# Mutating a minibinder against a Rhodopseudomonas polymerase beta-like region

A tryptophan on one of the target's helices is the landmark of this site, offering a broad aromatic face near prolines, a partly hydrophobic strand and scattered charges. The target is the DNA polymerase beta-like region from Rhodopseudomonas, and the binder is a 69-residue, three-helix minibinder. All structures and binding effects here are computed rather than measured.

Target sequence: MHDAVADIADDVRLREAVRRLVTAAPVEEIILFGSRARGDHTEDSDFDLCVILNDDIAPGVFTPASLWEPISDLGLPIQIVPIRRSRFEAARHDRGSISHQIAHDGRVIY

Starting binder: MTKDERRAAEFREADEEFERRLDELGLSEDERLEAYDRLEWYPIERLGSGKSPDTYRRAIDLVIREFNR

Here is the predicted structure of the unmutated complex.
């Protein structure tokens, strides 16, 4: 069972992270996945975010650093999995892929 | 520097290293774009994890080896 006060503080910071990511990149969708989406996480669990991005962006235009920099001072343990829309859609039905896990366990938060 | 700020710095350092290693390979513009495309995908599909700096650096090594002359 989560500490309800800590969950509220995490939720505020998660919403701010979403706002910053959407500002920093052409984000189509953000999906929370992993233990936090399932509800079986611990206090130490990362917030796993799949950030689905527009296919029209040239390779190298954004990087993990460009996505992490705007959210790095929020104090929330966020793990970002950026993926282009077409790659996510191609992989989401492959049961061995992380995209399949995200599609089945994930919760759309943007 | 916080944990999250340190993580961001580690990603930035990894990006800078990738750029330097690509420059050393003398790749065409198309090859360079392909290398960046693979680096976007390899952490997810080849290494099976969310992006941490360690996983990202491993992906960099895999990509560079594929274009190593």
């Amino acid at each position: 069972m989560h500490d309800a006060v800590a969950d509220i503080a995490d939720d505020v910071r998660l919403r701010e992270a979403v706002r910053r990511l959407v500002t920093a990149a052409p984000v189509e969708e953000i999906i929370l996945f992993g233990s936090r989406a399932r509800g079986d996480h611990t206090e130490d669990s990362d917030f796993d975010l799949c950030v689905i991005l527009n296919d029209d962006i040239a390779p190298g235009v954004f990087t993990p650093a460009s996505l992490w920099e705007p959210i790095s001072d929020l104090g929330l343990p966020i793990q970002i999995v950026p993926i282009r829309r077409s790659r996510f859609e191609a992989a989401r039905h492959d049961r061995g892929s992380i995209s399949h896990q995200i599609a089945h366990d994930g919760r759309v938060i943007y | 520097m916080t944990k999250d700020e340190r993580r961001a710095a580690e990603f930035r350092e990894a990006d800078e290293e990738f750029e330097r290693r690509l420059d050393e390979l003398g790749l065409s513009e198309d090859e360079r774009l392909e290398a960046y495309d693979r680096l976007e995908w390899y952490p997810i599909e080849r290494l099976g994890s969310g992006k941490s700096p360690d996983t990202y650096r491993r992906a960099i090594d895999l990509v560079i080896r594929e274009f190593n002359r």

Binder helix 1 initially lays R7, A8 and F11 against that tryptophan, target W68. Helix 2 pairs D37 with target R87 and E40 with target R84, while I44 covers target V81, I83 and I98.

Each round mutates the template, meaning the best design so far. Residues belong to the binder unless marked as the target's.

## Round 1: E45M

E45M is predicted to destabilize the complex. E45, on helix 2, only grazes target A91, and the methionine variant cannot be placed reliably on the target. So faint a contact does not explain the loss, and the starting design remains the template.

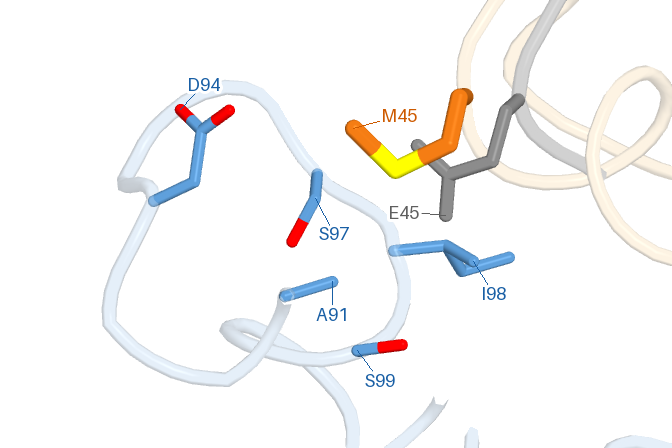
E45M near target A91, D94 and I98, with the old side chain in gray, the new one in orange and target residues in blue. Here and below, any dashes link polar atoms that lie close in one sampled model; a bond that most other predictions lack is treated as absent in the text.

## Round 2: D37S

Predicted stability is essentially unchanged by D37S. On helix 2, the aspartate rests against target P59 and forms a salt bridge with target R87, whereas serine keeps only the proline contact. That suggests the bridge is worth little, as is common for ion pairs exposed to water. The template keeps D37.

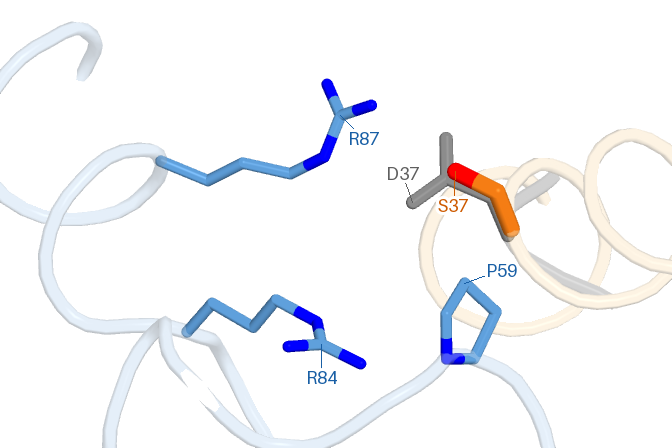
D37S with target P59, R84 and R87.

## Round 3: D4S/W41R/T55A

Together, D4S/W41R/T55A are predicted to stabilize the complex. Position 4 on helix 1 touches target S72 before and after, and position 55 on helix 3 has no lasting target contact either way. On helix 2, R41 lies against target R87 as the tryptophan did, now bringing two positive charges close together.

These contacts offer no clear reason for the gain, and no single mutation can take the credit. All three enter the template.

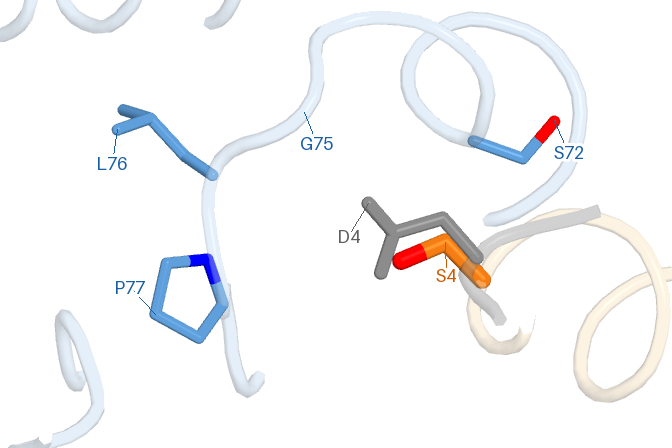
D4S beside target S72, G75, L76 and P77.

## Round 4: Y36R/S49N

With Y36R/S49N, the prediction is a less stable complex. Arginine takes over the tyrosine's place on helix 2 against target P59 and G60, while loop position 49 loses its light touch on target I98.

Elsewhere, R7 gains a salt bridge to target D46, but S4 leaves target S72 and Y56 leaves target P64. The lost packing may outweigh the new ion pair. Neither mutation is kept.

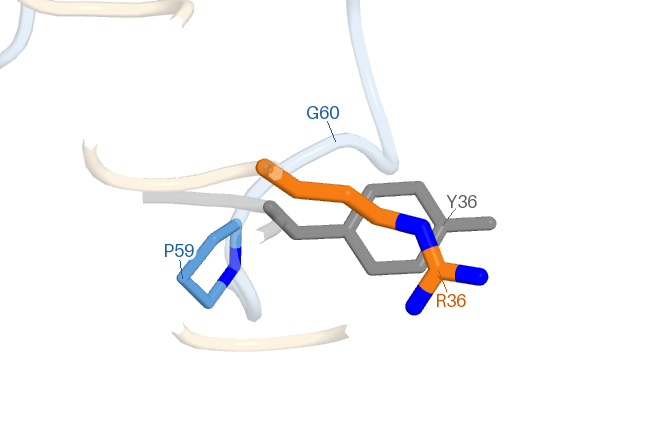
Y36R against target P59 and G60.

## Round 5: Y36I/E40V

Y36I/E40V is predicted to destabilize the complex severely. In the template, Y36 covers target P59 and G60, and E40 forms a salt bridge with target R84. Valine cannot replace that charge, and both new side chains are beta-branched, which could strain helix 2. The variant has no trustworthy bound model, so these explanations are tentative. The template stands.

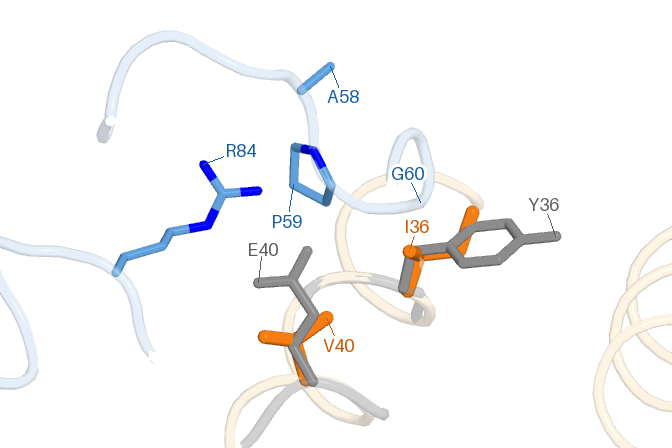
Y36I and E40V, laid onto the earlier design's pose, with target P59, G60 and R84.

## Round 6: S4L/E5Q/Y56F

The expected effect of S4L/E5Q/Y56F is to destabilize the complex. L4 trades target S72 for target W68, G75 and L76, and Q5 retains only a trace of the glutamate's contact with target S72. On helix 3, F56 meets target P64 just as tyrosine did.

D15 picks up target A65, but K51 comes away from target V81. More hydrophobic contact at the start of helix 1 apparently does not offset the other changes, and the set is dropped.

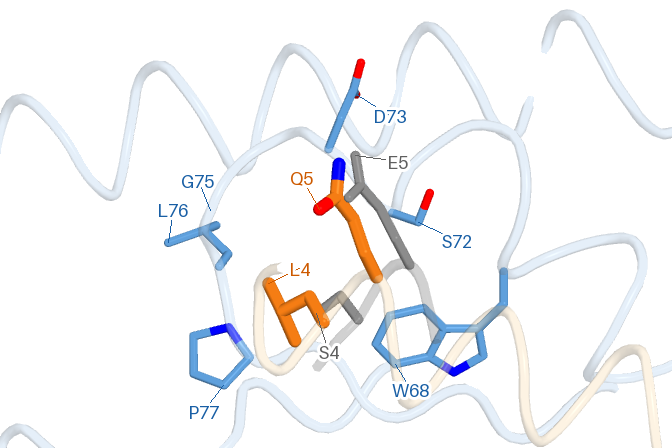
S4L and E5Q near target W68, S72, G75 and L76.

## Round 7: Y36K/D37E

Pairing Y36K with D37E is predicted to destabilize the complex. K36 still lies on target P59 and G60. E37 stays on target P59 but, despite keeping the negative charge, loses the bridge to target R87. Further along helix 2, I44 slips off target V81.

D37S lost the same bridge at no apparent cost, so that loss alone is an unlikely explanation. The template is unchanged.

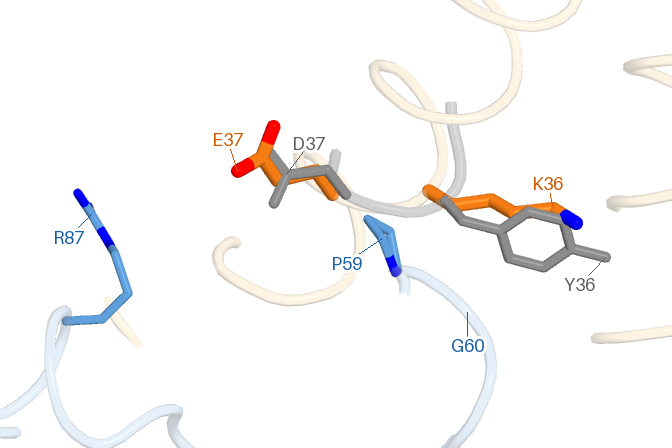
Y36K and D37E with target P59, G60 and R87.

## Round 8: R7L/L39Q

R7L/L39Q is predicted to stabilize the complex. Position 7 moves from target W68 to target Q79 on the strand, and nearby K3 gains a salt bridge with target D46. Position 39 on helix 2 makes no persistent target contact in either form.

The gain comes even though D37 parts from target R87 and I44 from target V81. Helix 1 may sit better toward target D46 and Q79, although an indirect effect of Q39 is also possible. Both mutations carry forward.

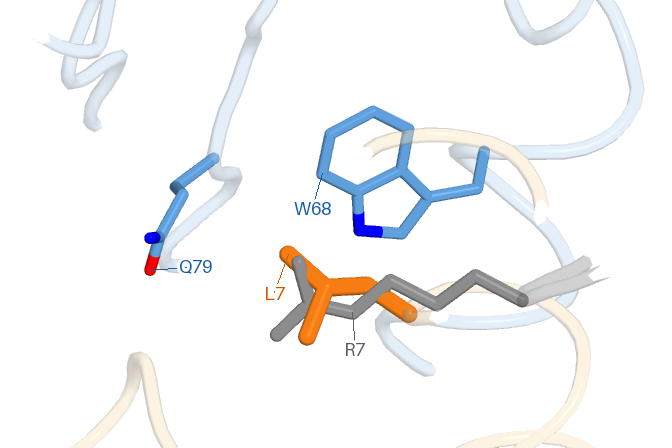
R7L with target W68 and Q79.

## Round 9: L33A/E45K

A large destabilization is predicted for L33A/E45K. Both positions lie on helix 2 at the fringe of the interface. Residue 33 skims target P59 before and after, and K45 loses the glutamate's slight contact with target R87.

The clearer change is in the following loop, where K51 gives up both its salt bridge to target D48 and its packing on target V81. Reversing the charge at 45 might unsettle that loop, but L33A could contribute too. Both are discarded.

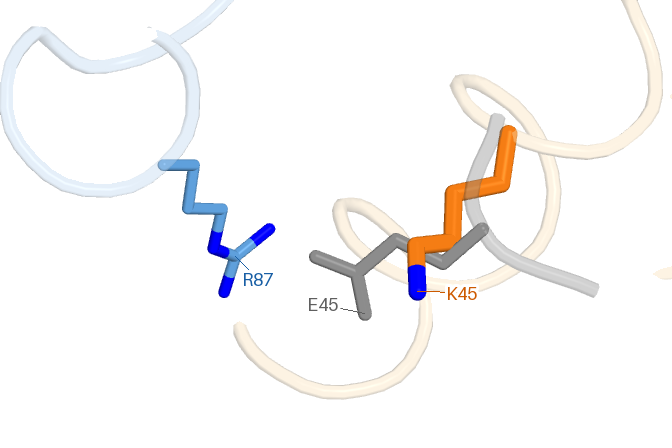
E45K near target R87.

## Round 10: L33A/E45F

L33A/E45F is also predicted to destabilize the complex strongly. A33 again skims target P59, and F45 finds no lasting partner. The binder shifts on the target, and K51 once more loses target V81.

Every replacement of E45 so far removes its negative charge and fares worse, hinting that the charge helps. This round and the previous one share L33A, however, which may weaken the binder's own packing. The template stays.

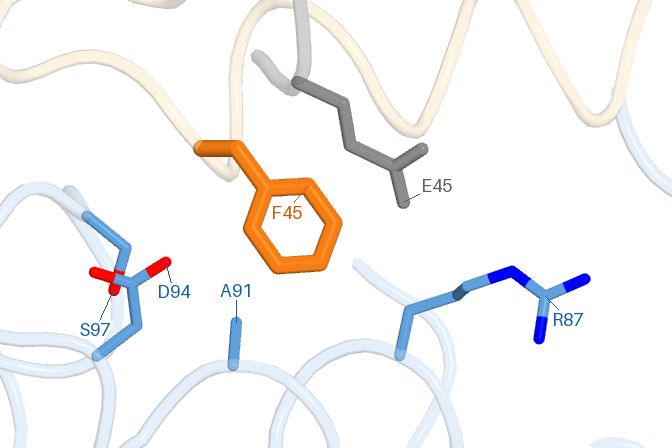
E45F with target R87, A91, D94 and S97.

## Round 11: S4F/L7Q/F11D

In the prediction, S4F/L7Q/F11D greatly destabilizes the complex. In this template, S4 hydrogen bonds to the backbone of target L76 and I78. Phenylalanine spreads over target W68, G75, L76 and P77 but has no hydroxyl to offer. Q7 lets go of target Q79, and D11 keeps target A65 while losing target P64.

The binder shifts, with D37 bridging to target R84 and R87 and K51 leaving target V81. Replacing an aromatic ring with a charge on a nonpolar patch is plausibly part of the cost. None of the three is retained.

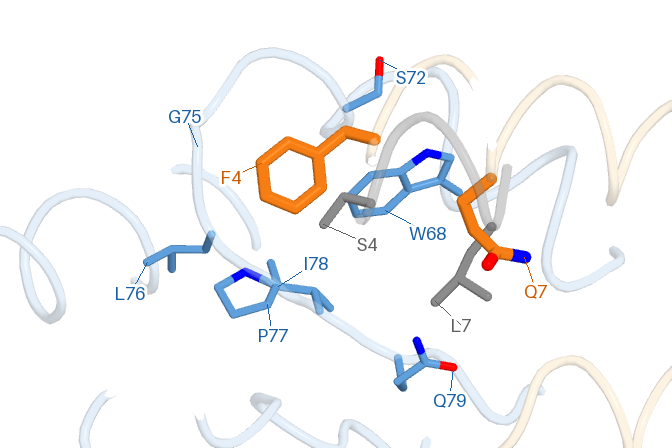
S4F and L7Q among target W68, L76, P77, I78 and Q79.

## Round 12: Y36K

On its own, Y36K is predicted to stabilize the complex. Lysine lies against target P59 and G60 as tyrosine did, so the contacts do not reveal why it is preferred. Its methylene chain may supply enough packing while the amine stays in water.

K36 joins the template. In hindsight, this points toward D37E as the liability in round 7, though the template has changed in between.

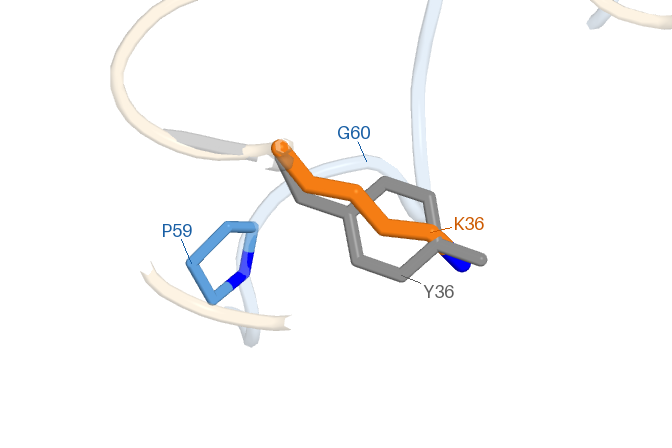
Y36K beside target P59 and G60.

## Round 13: F11M

The single mutation F11M is predicted to destabilize the complex sharply. Phenylalanine covers target P64 and A65, whereas methionine reaches only the alanine. A new salt bridge from R12 to target E69 does not make up the difference.

Hydrophobicity alone seems insufficient here. A flat, rigid ring probably fits the target proline better than a flexible chain, consistent with aspartate also losing that contact. F11 stays.

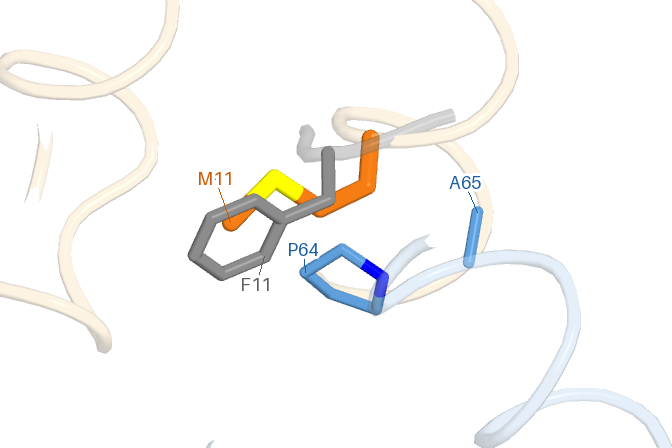
F11M at target P64 and A65.

## Round 14: Y42E/I44H/R65E

Y42E/I44H/R65E is computed to destabilize the complex. H44 keeps target I83 and adds a hydrogen bond to the backbone of target P82, but loses the isoleucine's contact with target I98. A polar ring may suit this greasy patch poorly.

Positions 42 on helix 2 and 65 on helix 3 have no sustained target contact, yet two new glutamates could affect the binder's fold or overall charge. The cause is unresolved, and the template holds.

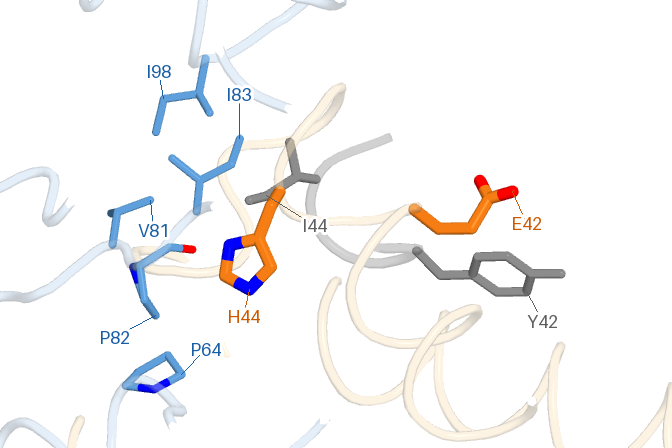
I44H and Y42E with target V81, P82, I83 and I98.

## Round 15: L7R/G50P

The combination L7R/G50P is predicted to stabilize the complex. L7 by now only brushes target Q79. The restored arginine lies along that glutamine, hydrogen bonds to it and forms a salt bridge with target D46. In the loop, proline turns glycine's glancing contact with target V81 and I98 into proper packing, and may also stiffen the backbone.

S4 loses its hydrogen bond to target I78, and I44 loses target I98. Either mutation could account for the net gain, and both enter the template.

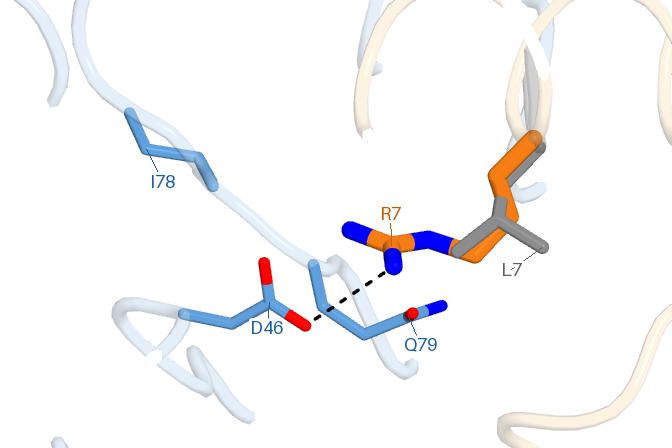
L7R with target D46, I78 and Q79.

## Round 16: I44V/K51P

Heavy destabilization is the predicted result of I44V/K51P. V44 retains target I83 and adds target V81. The bigger change is at 51, where lysine runs along target F33, Q79 and V81 and ends in a salt bridge with target D48. Proline hardly reaches target Q79 and V81 and carries no charge.

Losing the lysine is the likelier cause, though it is not tested alone. The template keeps both residues.

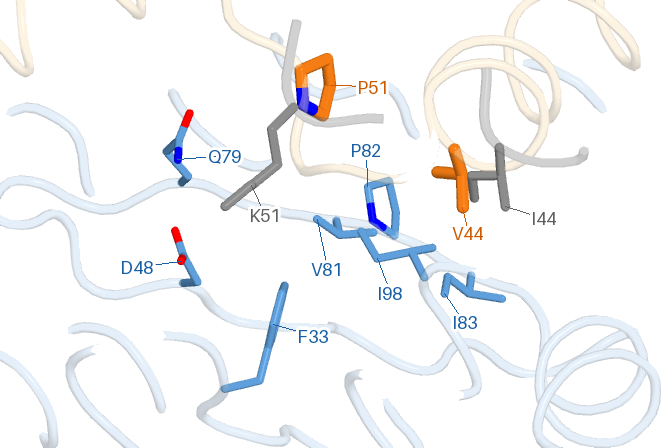
I44V and K51P with target F33, D48, Q79, V81 and I83.

## Round 17: L33V/K51Y

L33V/K51Y is predicted to destabilize the complex by a wide margin. V33 sits more firmly on target P59. Y51 settles on target P64, V81 and P82, abandoning target F33, D48 and Q79, while neighbouring P50 loses target V81 and I98.

New salt bridges from R12 to target E69 and from E45 to target R87 do not rescue the variant, which is set aside. Bulk appears to be no substitute for lysine's reach and charge.

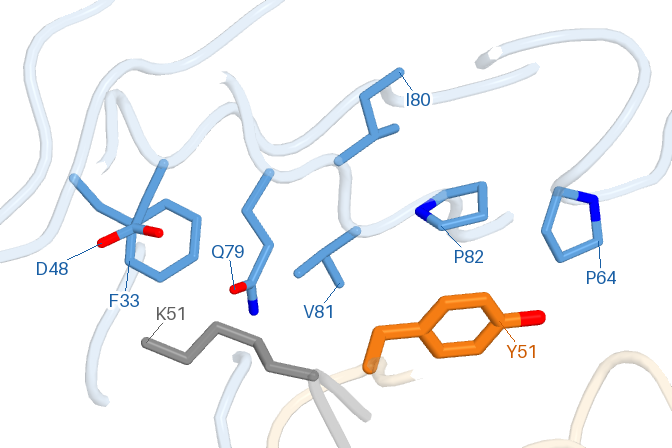
K51Y among target F33, D48, P64, V81 and P82.

## Round 18: R7Y/E40L/R41E

R7Y/E40L/R41E is expected to destabilize the complex greatly. Y7 moves to target W68, giving up target D46 and Q79. L40 contacts target L53, T63 and P82, but forfeits the glutamate's bridge to target R84 and its hydrogen bond to the backbone of target G60. E41 removes the like-charge pairing with target R87 and makes its own bridge to target R84.

The binder shifts, pulling I44 and P50 off their hydrophobic partners. Attractive local contacts seem to come at the expense of the overall fit, and the template is retained.

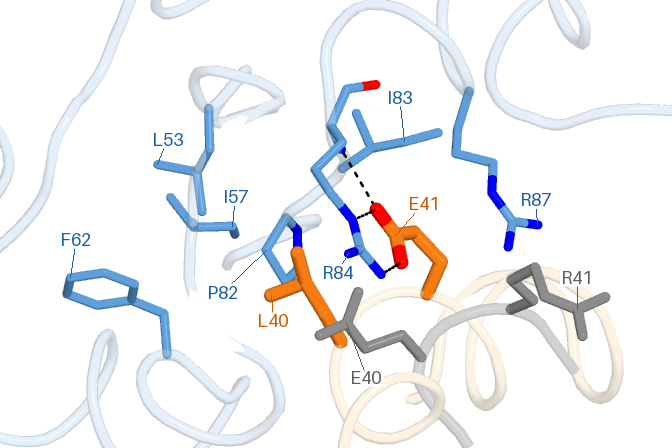
E40L and R41E with target L53, P82, I83, R84 and R87.

## The final design and what the target wants

The best design is the round 15 template, predicted to form a far more stable complex than the start, with a confidently modelled interface. It carries D4S/Y36K/L39Q/W41R/G50P/T55A, with position 7 back at its original arginine.

Final binder: MTKSERRAAEFREADEEFERRLDELGLSEDERLEAKDRQERYPIERLGSPKSPDAYRRAIDLVIREFNR

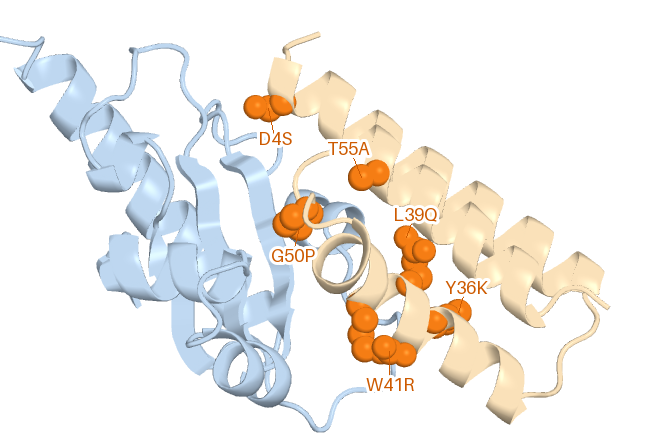
The final complex, with the target in pale blue, the binder in pale orange and side chains that differ from the start as orange spheres.

On helix 1, the predictions favor an aromatic ring at 11 over target P64 and A65, one of the few preferences tested in isolation. The best design also has a small polar residue at 4, arginine at 7 reaching target D46 and Q79, E5 and A8 against target W68, and D15 hydrogen bonded to target T63.

On helix 2, they favor lysine over tyrosine at 36, beside target P59 and G60. Combined mutations suggest keeping glutamate at 40 for target R84 and an aliphatic residue at 44 for target I83. In the loop, they point to proline at 50 against target V81 and I98, and especially lysine at 51, stretching across target V81 to target D48.

The predictions argue against removing the ring at 11, the acids at 40 and 45, or the lysine at 51, and both variants with a bulky residue at 4 fare worse. Be wary of any extra salt bridge that comes at the price of packing on target P64 or V81.